The binder covers a surface where the target's strands meet its helices, with a flexible-looking N-terminal loop to one side. The target is a DUF4268 domain-containing protein from Natronobacterium gregoryi, possibly just one domain of it, and the binder is a 72-residue minibinder. Every structure here is predicted, and every binding outcome is computed from those structures, not measured.

Target: MTFGAGISGVSFGWVFHGETEFSVELYIDAGDAEQNNAIFESLKEDQTTIESNLETEVVWEPLPNGRACRIKVPRPTPAPVEELTPDEQNELIDWGTNQMDAFREVIEPRLTQF

Starting binder: QISAKRRARERRNKAAKKFLKGLGLKYIFDPKKNLFYIQVKNKKAFKKVLRYKFKSGIKVRIEFSEGKDILQ

In silico complex, binder last:
């Protein structure tokens, strides 16, 4: 069950796993593997444009065994998120909000055809 | 000993659930993955969740649901 981005099973989110990576992600699990792959590959055709508009490289993870696909912008953290200092937390929050705004602005228009 | 580990996990999860309920946030907890899926509707809620000190081993996915669905 996901809290969607307007398609059942496609959602934007911030993710951390108690390790030193924090990410802004699009998670694609919209019904079946064929539909998930169709969405993923459609976005992947625009990979260069998407990454240029975001001014960052993006990690493109097709997850065929799990049916879901994932597209993420990772950010290393100096410690697990729960161990960050207040200043480090503030920097991560600022980065996370700005990156989410950019990520959604670039990707949401490309999702309207589904 | 298993009982002690189980009770410690339950205390960690109980505190996080109380925090989320206190903010009125919708969440799903997957006990197999030790993972909270948390819905936030604005950046203020995201900020509050990110500042909460989840215990080691708890995984978090914060889904952002602000704005209108454009892919209806």
């Amino acid at each position: 069950m996901t809290f969607g981005a307007g398609i059942s099973g496609v959602s934007f989110g911030w993710v951390f796993h108690g390790e030193t990576e924090f990410s802004v992600e699009l998670y694609i699990d919209a019904g079946d593997a064929e539909q998930n792959n169709a969405i993923f590959e459609s976005l992947k055709e625009d990979q260069t444009t998407i990454e240029s508009n975001l001014e960052t490289e993006v990690v493109w993870e097709p997850l065929p065994n799990g049916r879901a696909c994932r597209i993420k912008v990772p950010r290393p953290t100096p410690a697990p998120v729960e161990e960050l200092t207040p200043d480090e937390q503030n920097e991560l929050i600022d980065w996370g909000t700005n990156q989410m705004d950019a990520f959604r602005e670039v990707i949401e228009p490309r999702l309207t055809q589904f | 000993q298993i009982s002690a580990k189980r009770r410690a996990r339950e205390r960690r999860n109980k505190a996080a659930k109380k925090f989320l309920k206190g903010l009125g946030l919708k969440y799903i907890f997957d006990p197999k993955k030790n993972l909270f899926y948390i819905q936030v509707k604005n950046k203020k809620a995201f900020k509050k969740v990110l500042r909460y000190k989840f215990k080691s081993g708890i995984k978090v996915r914060i889904e952002f649901s602000e704005g209108k669905d454009i892919l209806q």

In the starting model, the binder's third strand pairs with the target strand running from F12 to F16, while its second helix lies across target W14, F22, I93 and T97. Each candidate is made from the working design, meaning the best so far, and compared with it. Edited positions are always the binder's.

## Candidate 1

With E to S at position 63, F to T at 64 and D to E at 69, predicted affinity falls sharply. Binder F64 loses its backbone pairing with target F12 and its contacts with W14, M100 and R104. S63 gives up target T2 and F3, and E69 ends up near the like-charged target E25. The binder docks differently, and no single edit can be blamed.

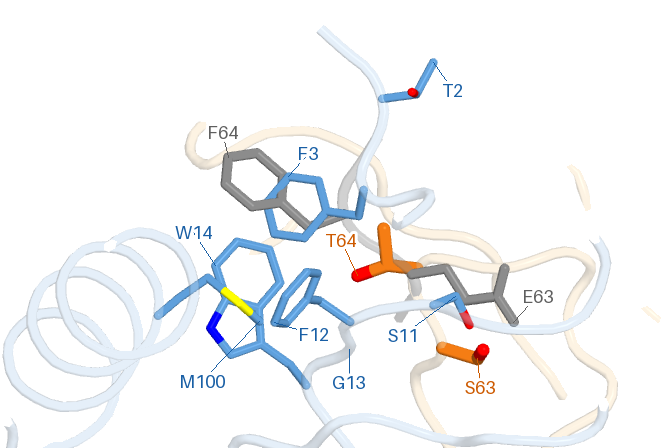
Edits F to T at 64 and E to S at 63 near target F3, F12, W14 and M100, with old side chains gray, new ones orange and target residues blue. Each close-up shows one of several predicted models, with close polar atoms joined by dashes; a bond that most other predictions lack is treated as absent in the text.

## Candidate 2

E to I at position 63, on its own, does essentially nothing to predicted binding. The glutamate lies against target T2 and F3 and hydrogen bonds to the F3 backbone, whereas isoleucine only grazes F3 and S11 to G13. That hydrogen bond appears dispensable. The starting binder remains the working design.

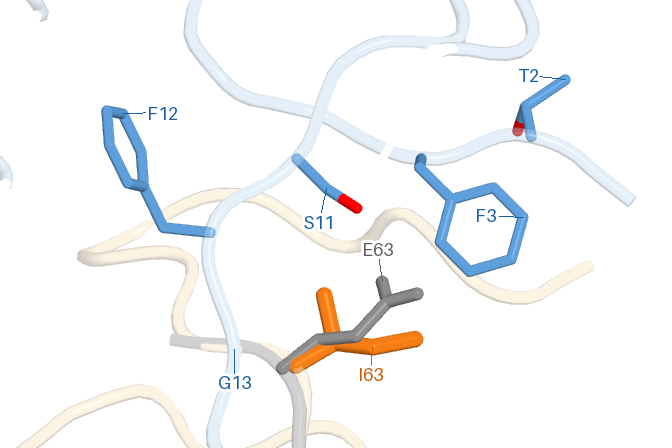
E to I at 63, with target T2, F3 and S11 to G13.

## Candidate 3

Under E to I at position 63, F to Y at 64 and G to E at 67, predicted affinity goes up. Binder Y64 keeps the backbone pairing with target F12 and the contacts with W14, M100 and R104. E67 brushes target F3 and G4, where glycine has no steady contact, and the pose shifts. Since I63 alone is neutral, the gain probably involves the other edits, though the contacts don't say which. All three carry forward.

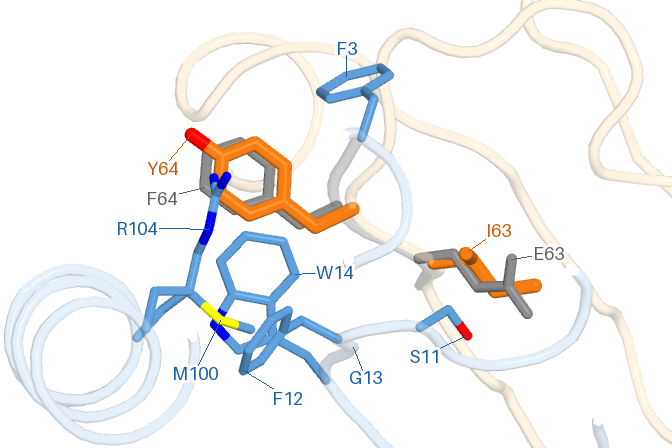
F to Y at 64 and E to I at 63, with target F12, W14, M100 and R104.

## Candidate 4

For K to H at position 43, the affinity prediction is flat. Histidine stays against target T97 and replaces the salt bridge to D101 with a hydrogen bond. A polar partner may be all that this aspartate needs. The working design keeps K43.

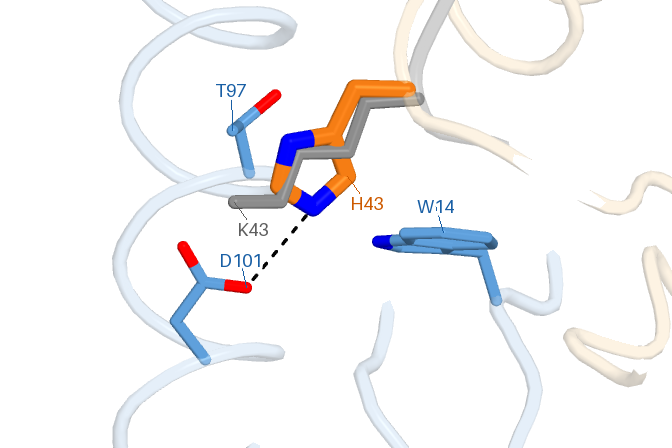
K to H at 43, with target W14, T97 and D101.

## Candidate 5

R to E at position 51 makes little difference to predicted binding. The hydrogen bond to target N90 goes, but glutamate still touches I93 and adds Q89. Tolerance of a charge reversal suggests that charge matters little at this spot. R51 stays.

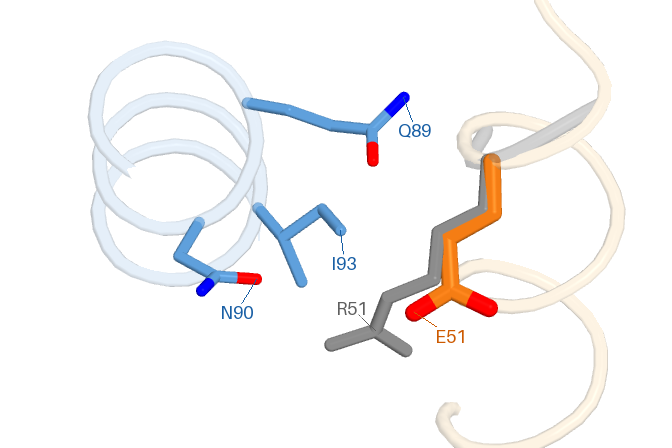
R to E at 51, with target Q89, N90 and I93.

## Candidate 6

Under E to Q at position 67, predicted affinity holds steady. Glutamine rests against target T2 and G4, where glutamate only skims F3 and G4. Candidate 3's gain therefore seems not to depend on a negative charge here. E67 stays.

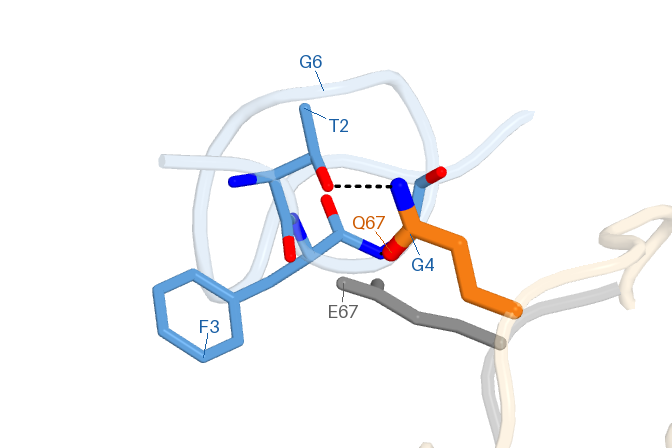
E to Q at 67, with target T2, F3, G4 and G6.

## Candidate 7

With F to S at position 46, L to Q at 50 and R to E at 51, predicted affinity drops steeply. Binder F46 and L50 together cover target W14, F16, F22, L92, I93 and T97. None of the new residues holds a steady contact, and the binder sits differently. E51 is tolerated alone, so the likely cause is putting polar side chains against a mostly hydrophobic patch.

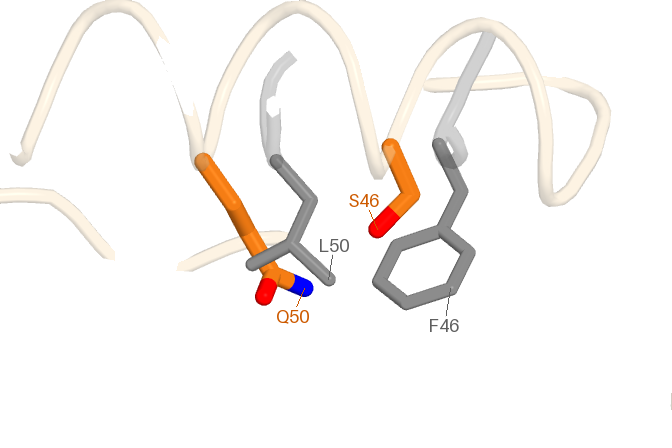
L to Q at 50 and F to S at 46, with the old binder laid onto the new pose and no target residue close enough to draw.

## Candidate 8

What F to I at position 46 and V to L at 60 do to predicted binding is reduce it greatly. Binder I46 reaches target W14 but loses F22, I93 and T97. L60 keeps the backbone pairing with target F16 and adds V81. The shrunken footprint at 46 is the likelier culprit, suggesting that hydrophobicity alone is not enough.

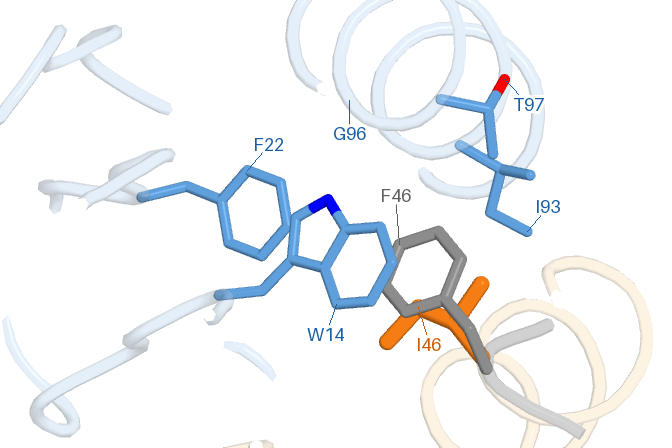
F to I at 46, with target W14, F22, I93 and T97.

## Candidate 9

Under R to E at position 61 and E to K at 66, predicted affinity goes down. Binder E61 keeps target V15 but loses Y27, and neighbouring V60 loses its backbone pairing with target F16. Position 66 has little contact before or after. An acid near target E25 could be unfavorable, although the edits are not separated.

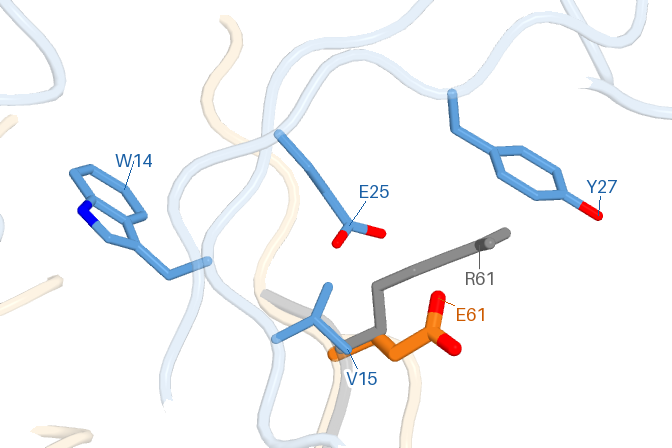
R to E at 61, with target V15, E25 and Y27.

## Candidate 10

For F to I at position 46 with K to H at 53, the affinity prediction is far lower. Again I46 keeps only target W14. H53 trades target E82 and a backbone hydrogen bond to L84 for F16 and V81, while binder L50 loses target F16 and L92. A similar loss with a different companion edit strengthens the suspicion that isoleucine fills the site poorly.

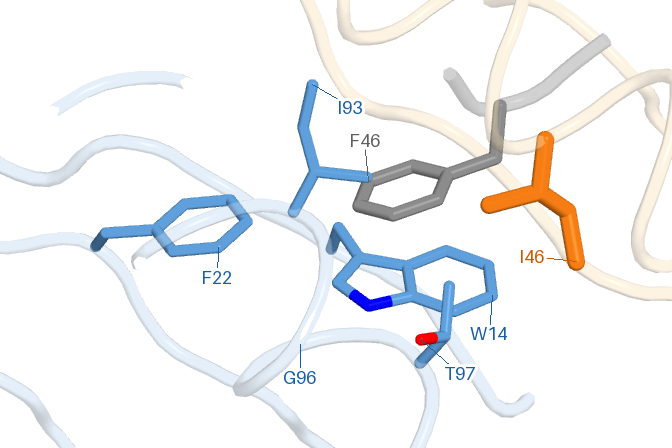
F to I at 46, with target W14, F22, I93 and T97.

## Candidate 11

F to L at position 46 with I to N at 62 reduces predicted binding. Binder L46 touches target W14 and M100 but not F22, I93 or T97. N62 makes its backbone bond to target F12 instead of W14, and the pose shifts. Both the helix and the strand seem disturbed, so either edit could be responsible. The working design is still candidate 3.

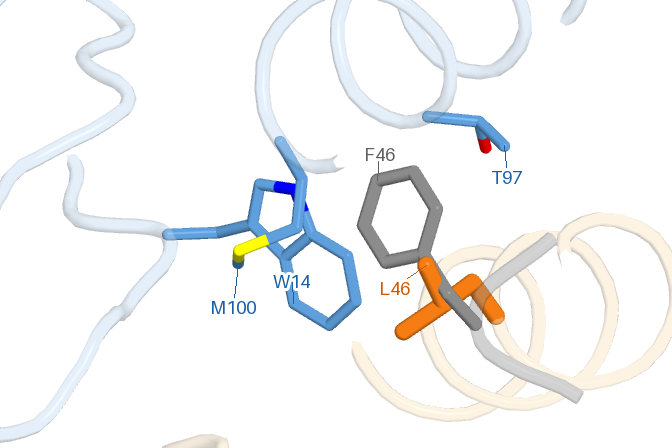
F to L at 46, with target W14, T97 and M100 and the old binder laid onto the new pose.

## Candidate 12

Under I to K at position 28 and L to M at 50, predicted affinity rises. Position 28 has no steady target contact either way, and M50 meets the same target residues as leucine: F16, F22, L92 and I93. Elsewhere, binder R61 gains a salt bridge to target E25. Flexible methionine may fit the patch better, but the contacts don't settle the cause. Both edits join the working design.

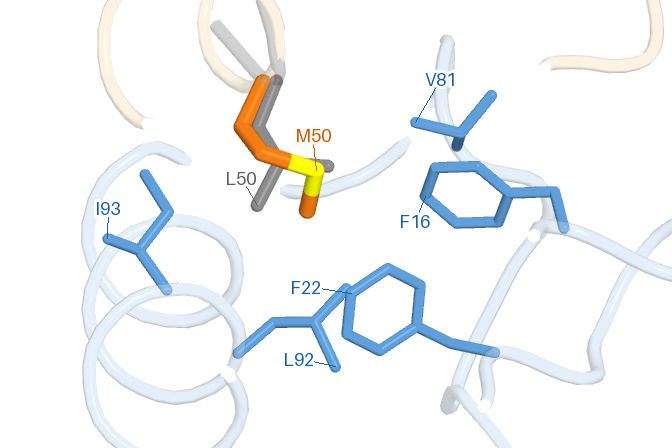
L to M at 50, with target F16, F22, L92 and I93.

## Candidate 13

With F to Y at position 46 and I to N at 63, predicted affinity is much lower. Binder Y46 keeps target W14, loses F22, and meets I93, G96 and T97, hydrogen bonding to the I93 backbone. N63 grazes the same target residues as isoleucine. Burying a hydroxyl may be costly, or asparagine may suit the strand poorly, but the contacts alone don't explain so large a drop.

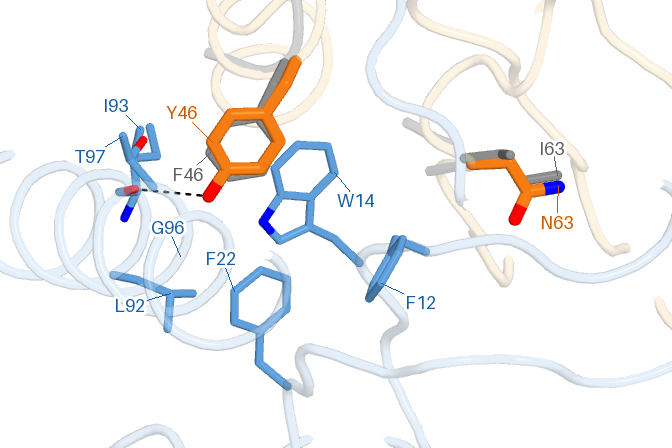
F to Y at 46 and I to N at 63, with target F12, W14, F22, I93 and T97.

## Candidate 14

What K to I at position 47 does to predicted binding is improve it. Lysine touches target I93, while isoleucine covers both I93 and T97, and neighbouring binder F46 gains target G96. A branched hydrophobic side chain plausibly suits this helix face better than a charged one. The gain comes despite binder M50 losing target L92 and binder V60 losing its backbone bond to F16. I47 carries forward.

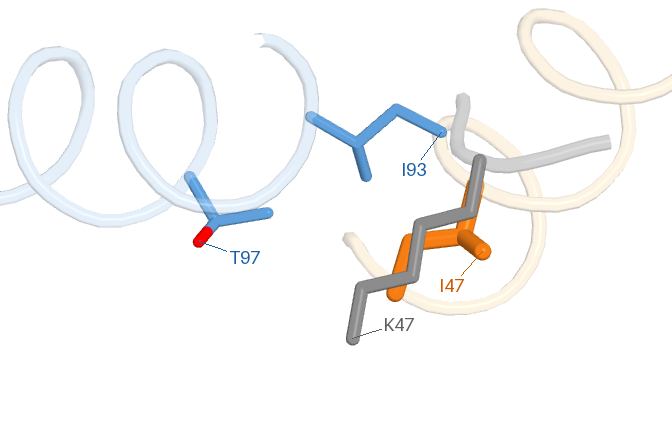
K to I at 47, with target I93 and T97.

## Candidate 15

Under R to L at position 61 and I to V at 62, predicted affinity is about unchanged. Binder L61 keeps target V15 but gives up Y27 and the E25 salt bridge. V62 preserves both the backbone pairing and the side-chain contact with target W14. The salt bridge thus looks optional. Neither edit is kept.

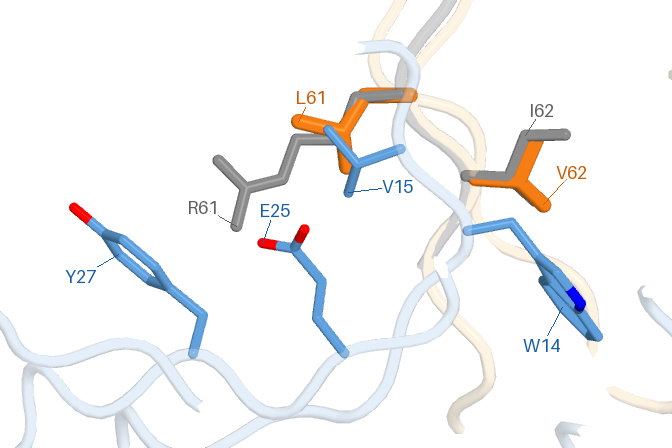
R to L at 61 and I to V at 62, with target W14, V15, E25 and Y27.

## Candidate 16

For F to M at position 46, R to L at 61 and I to E at 62, predicted affinity falls a long way. The model cannot place the binder reliably, so there are no new contacts to read. L61 is tolerated in candidate 15, which casts suspicion on losing the ring at 46, putting a charge beside target W14, or both.

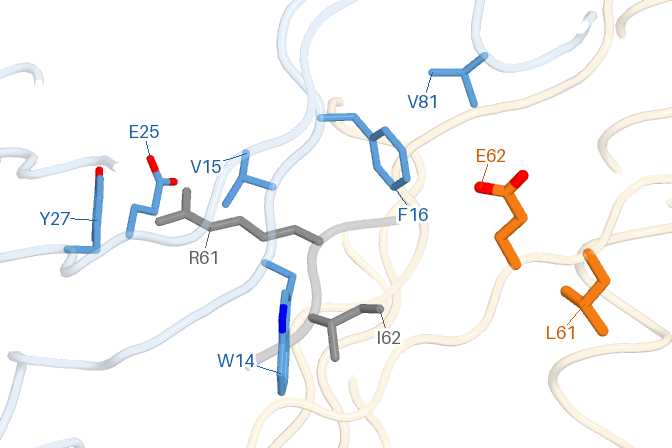
R to L at 61 and I to E at 62, with the variant laid onto the earlier pose near target W14, V15, E25 and Y27.

## Candidate 17

F to L at position 46, E to R at 67 and K to Q at 68 together lower predicted binding. Binder L46 retains target W14 but loses F22, G96 and T97. R67 leaves target T2 and F3, and position 68 has no steady contact either way. Binder K43 also loses its salt bridge to target D101. This fits an underfilled site at 46, though the loop edits may contribute.

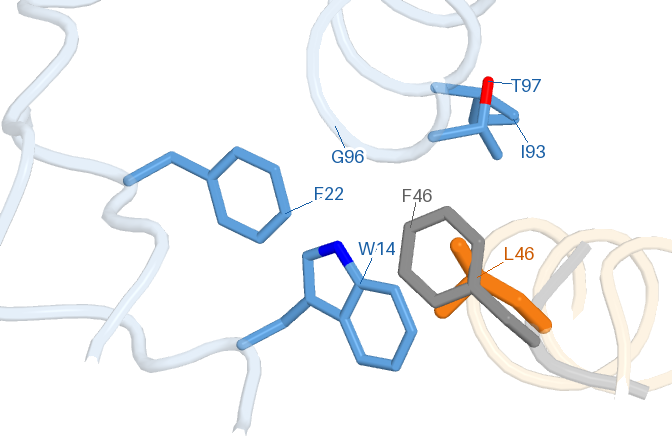
F to L at 46, with target W14, F22, G96 and T97.

## Candidate 18

Under K to R at position 53, predicted affinity stays level. Arginine keeps the contact with target F16 and adds a salt bridge to E82, perhaps too exposed to solvent to be worth much. K53 stays.

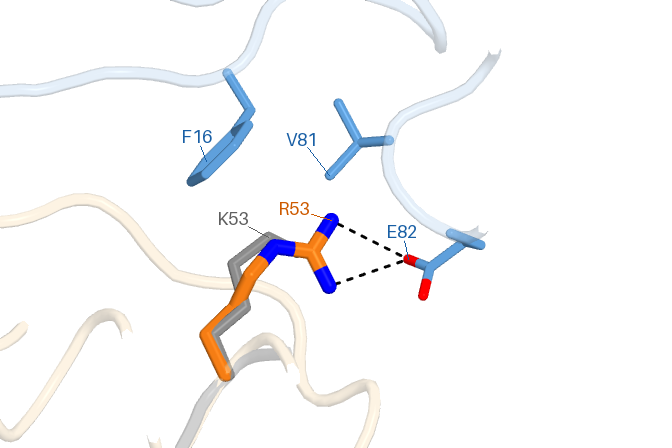
K to R at 53, with target F16, V81 and E82.

## What the target wants

The best design overall is candidate 14, which carries K28, I47, M50, I63, Y64 and E67. It is predicted to bind far better than the starting binder, with a confidently modelled interface.

Final binder: QISAKRRARERRNKAAKKFLKGLGLKYKFDPKKNLFYIQVKNKKAFIKVMRYKFKSGIKVRIIYSEEKDILQ

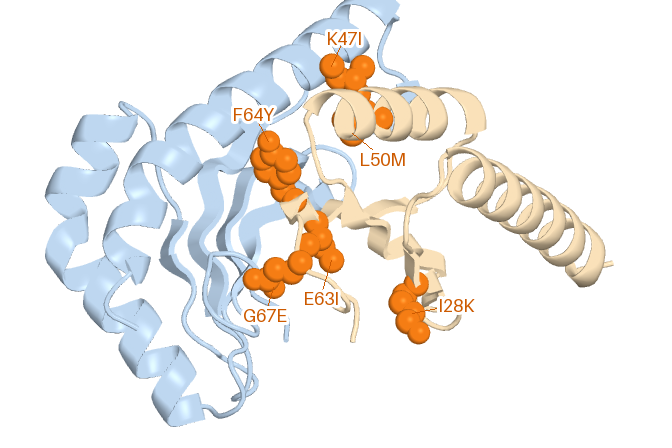
The whole final complex, with the target pale blue, the binder pale orange and side chains that differ from the start as orange spheres.

The predictions favor a hydrophobic helix face beside a paired strand. On the binder's helix, they favor F46 against target W14, F22, G96 and T97. Every candidate that replaces it fares worse, although each carries other edits too. Next to it, they favor isoleucine at 47 over target I93 and T97, and methionine or leucine at 50 against F16, F22 and I93.

On the binder's strand, they favor backbone pairing with target W14 and F12, with isoleucine or valine at 62 and an aromatic ring at 64 against W14, M100 and R104. Binder positions 43, 51, 53, 61, 63 and 67 each tolerate some change, and gaining or losing a salt bridge there shows little effect.

The changes to avoid, as far as these combined edits can show, are replacing F46, placing polar residues at 50 or 62, shrinking the ring at 64 to threonine, and putting an acid at 61 near target E25.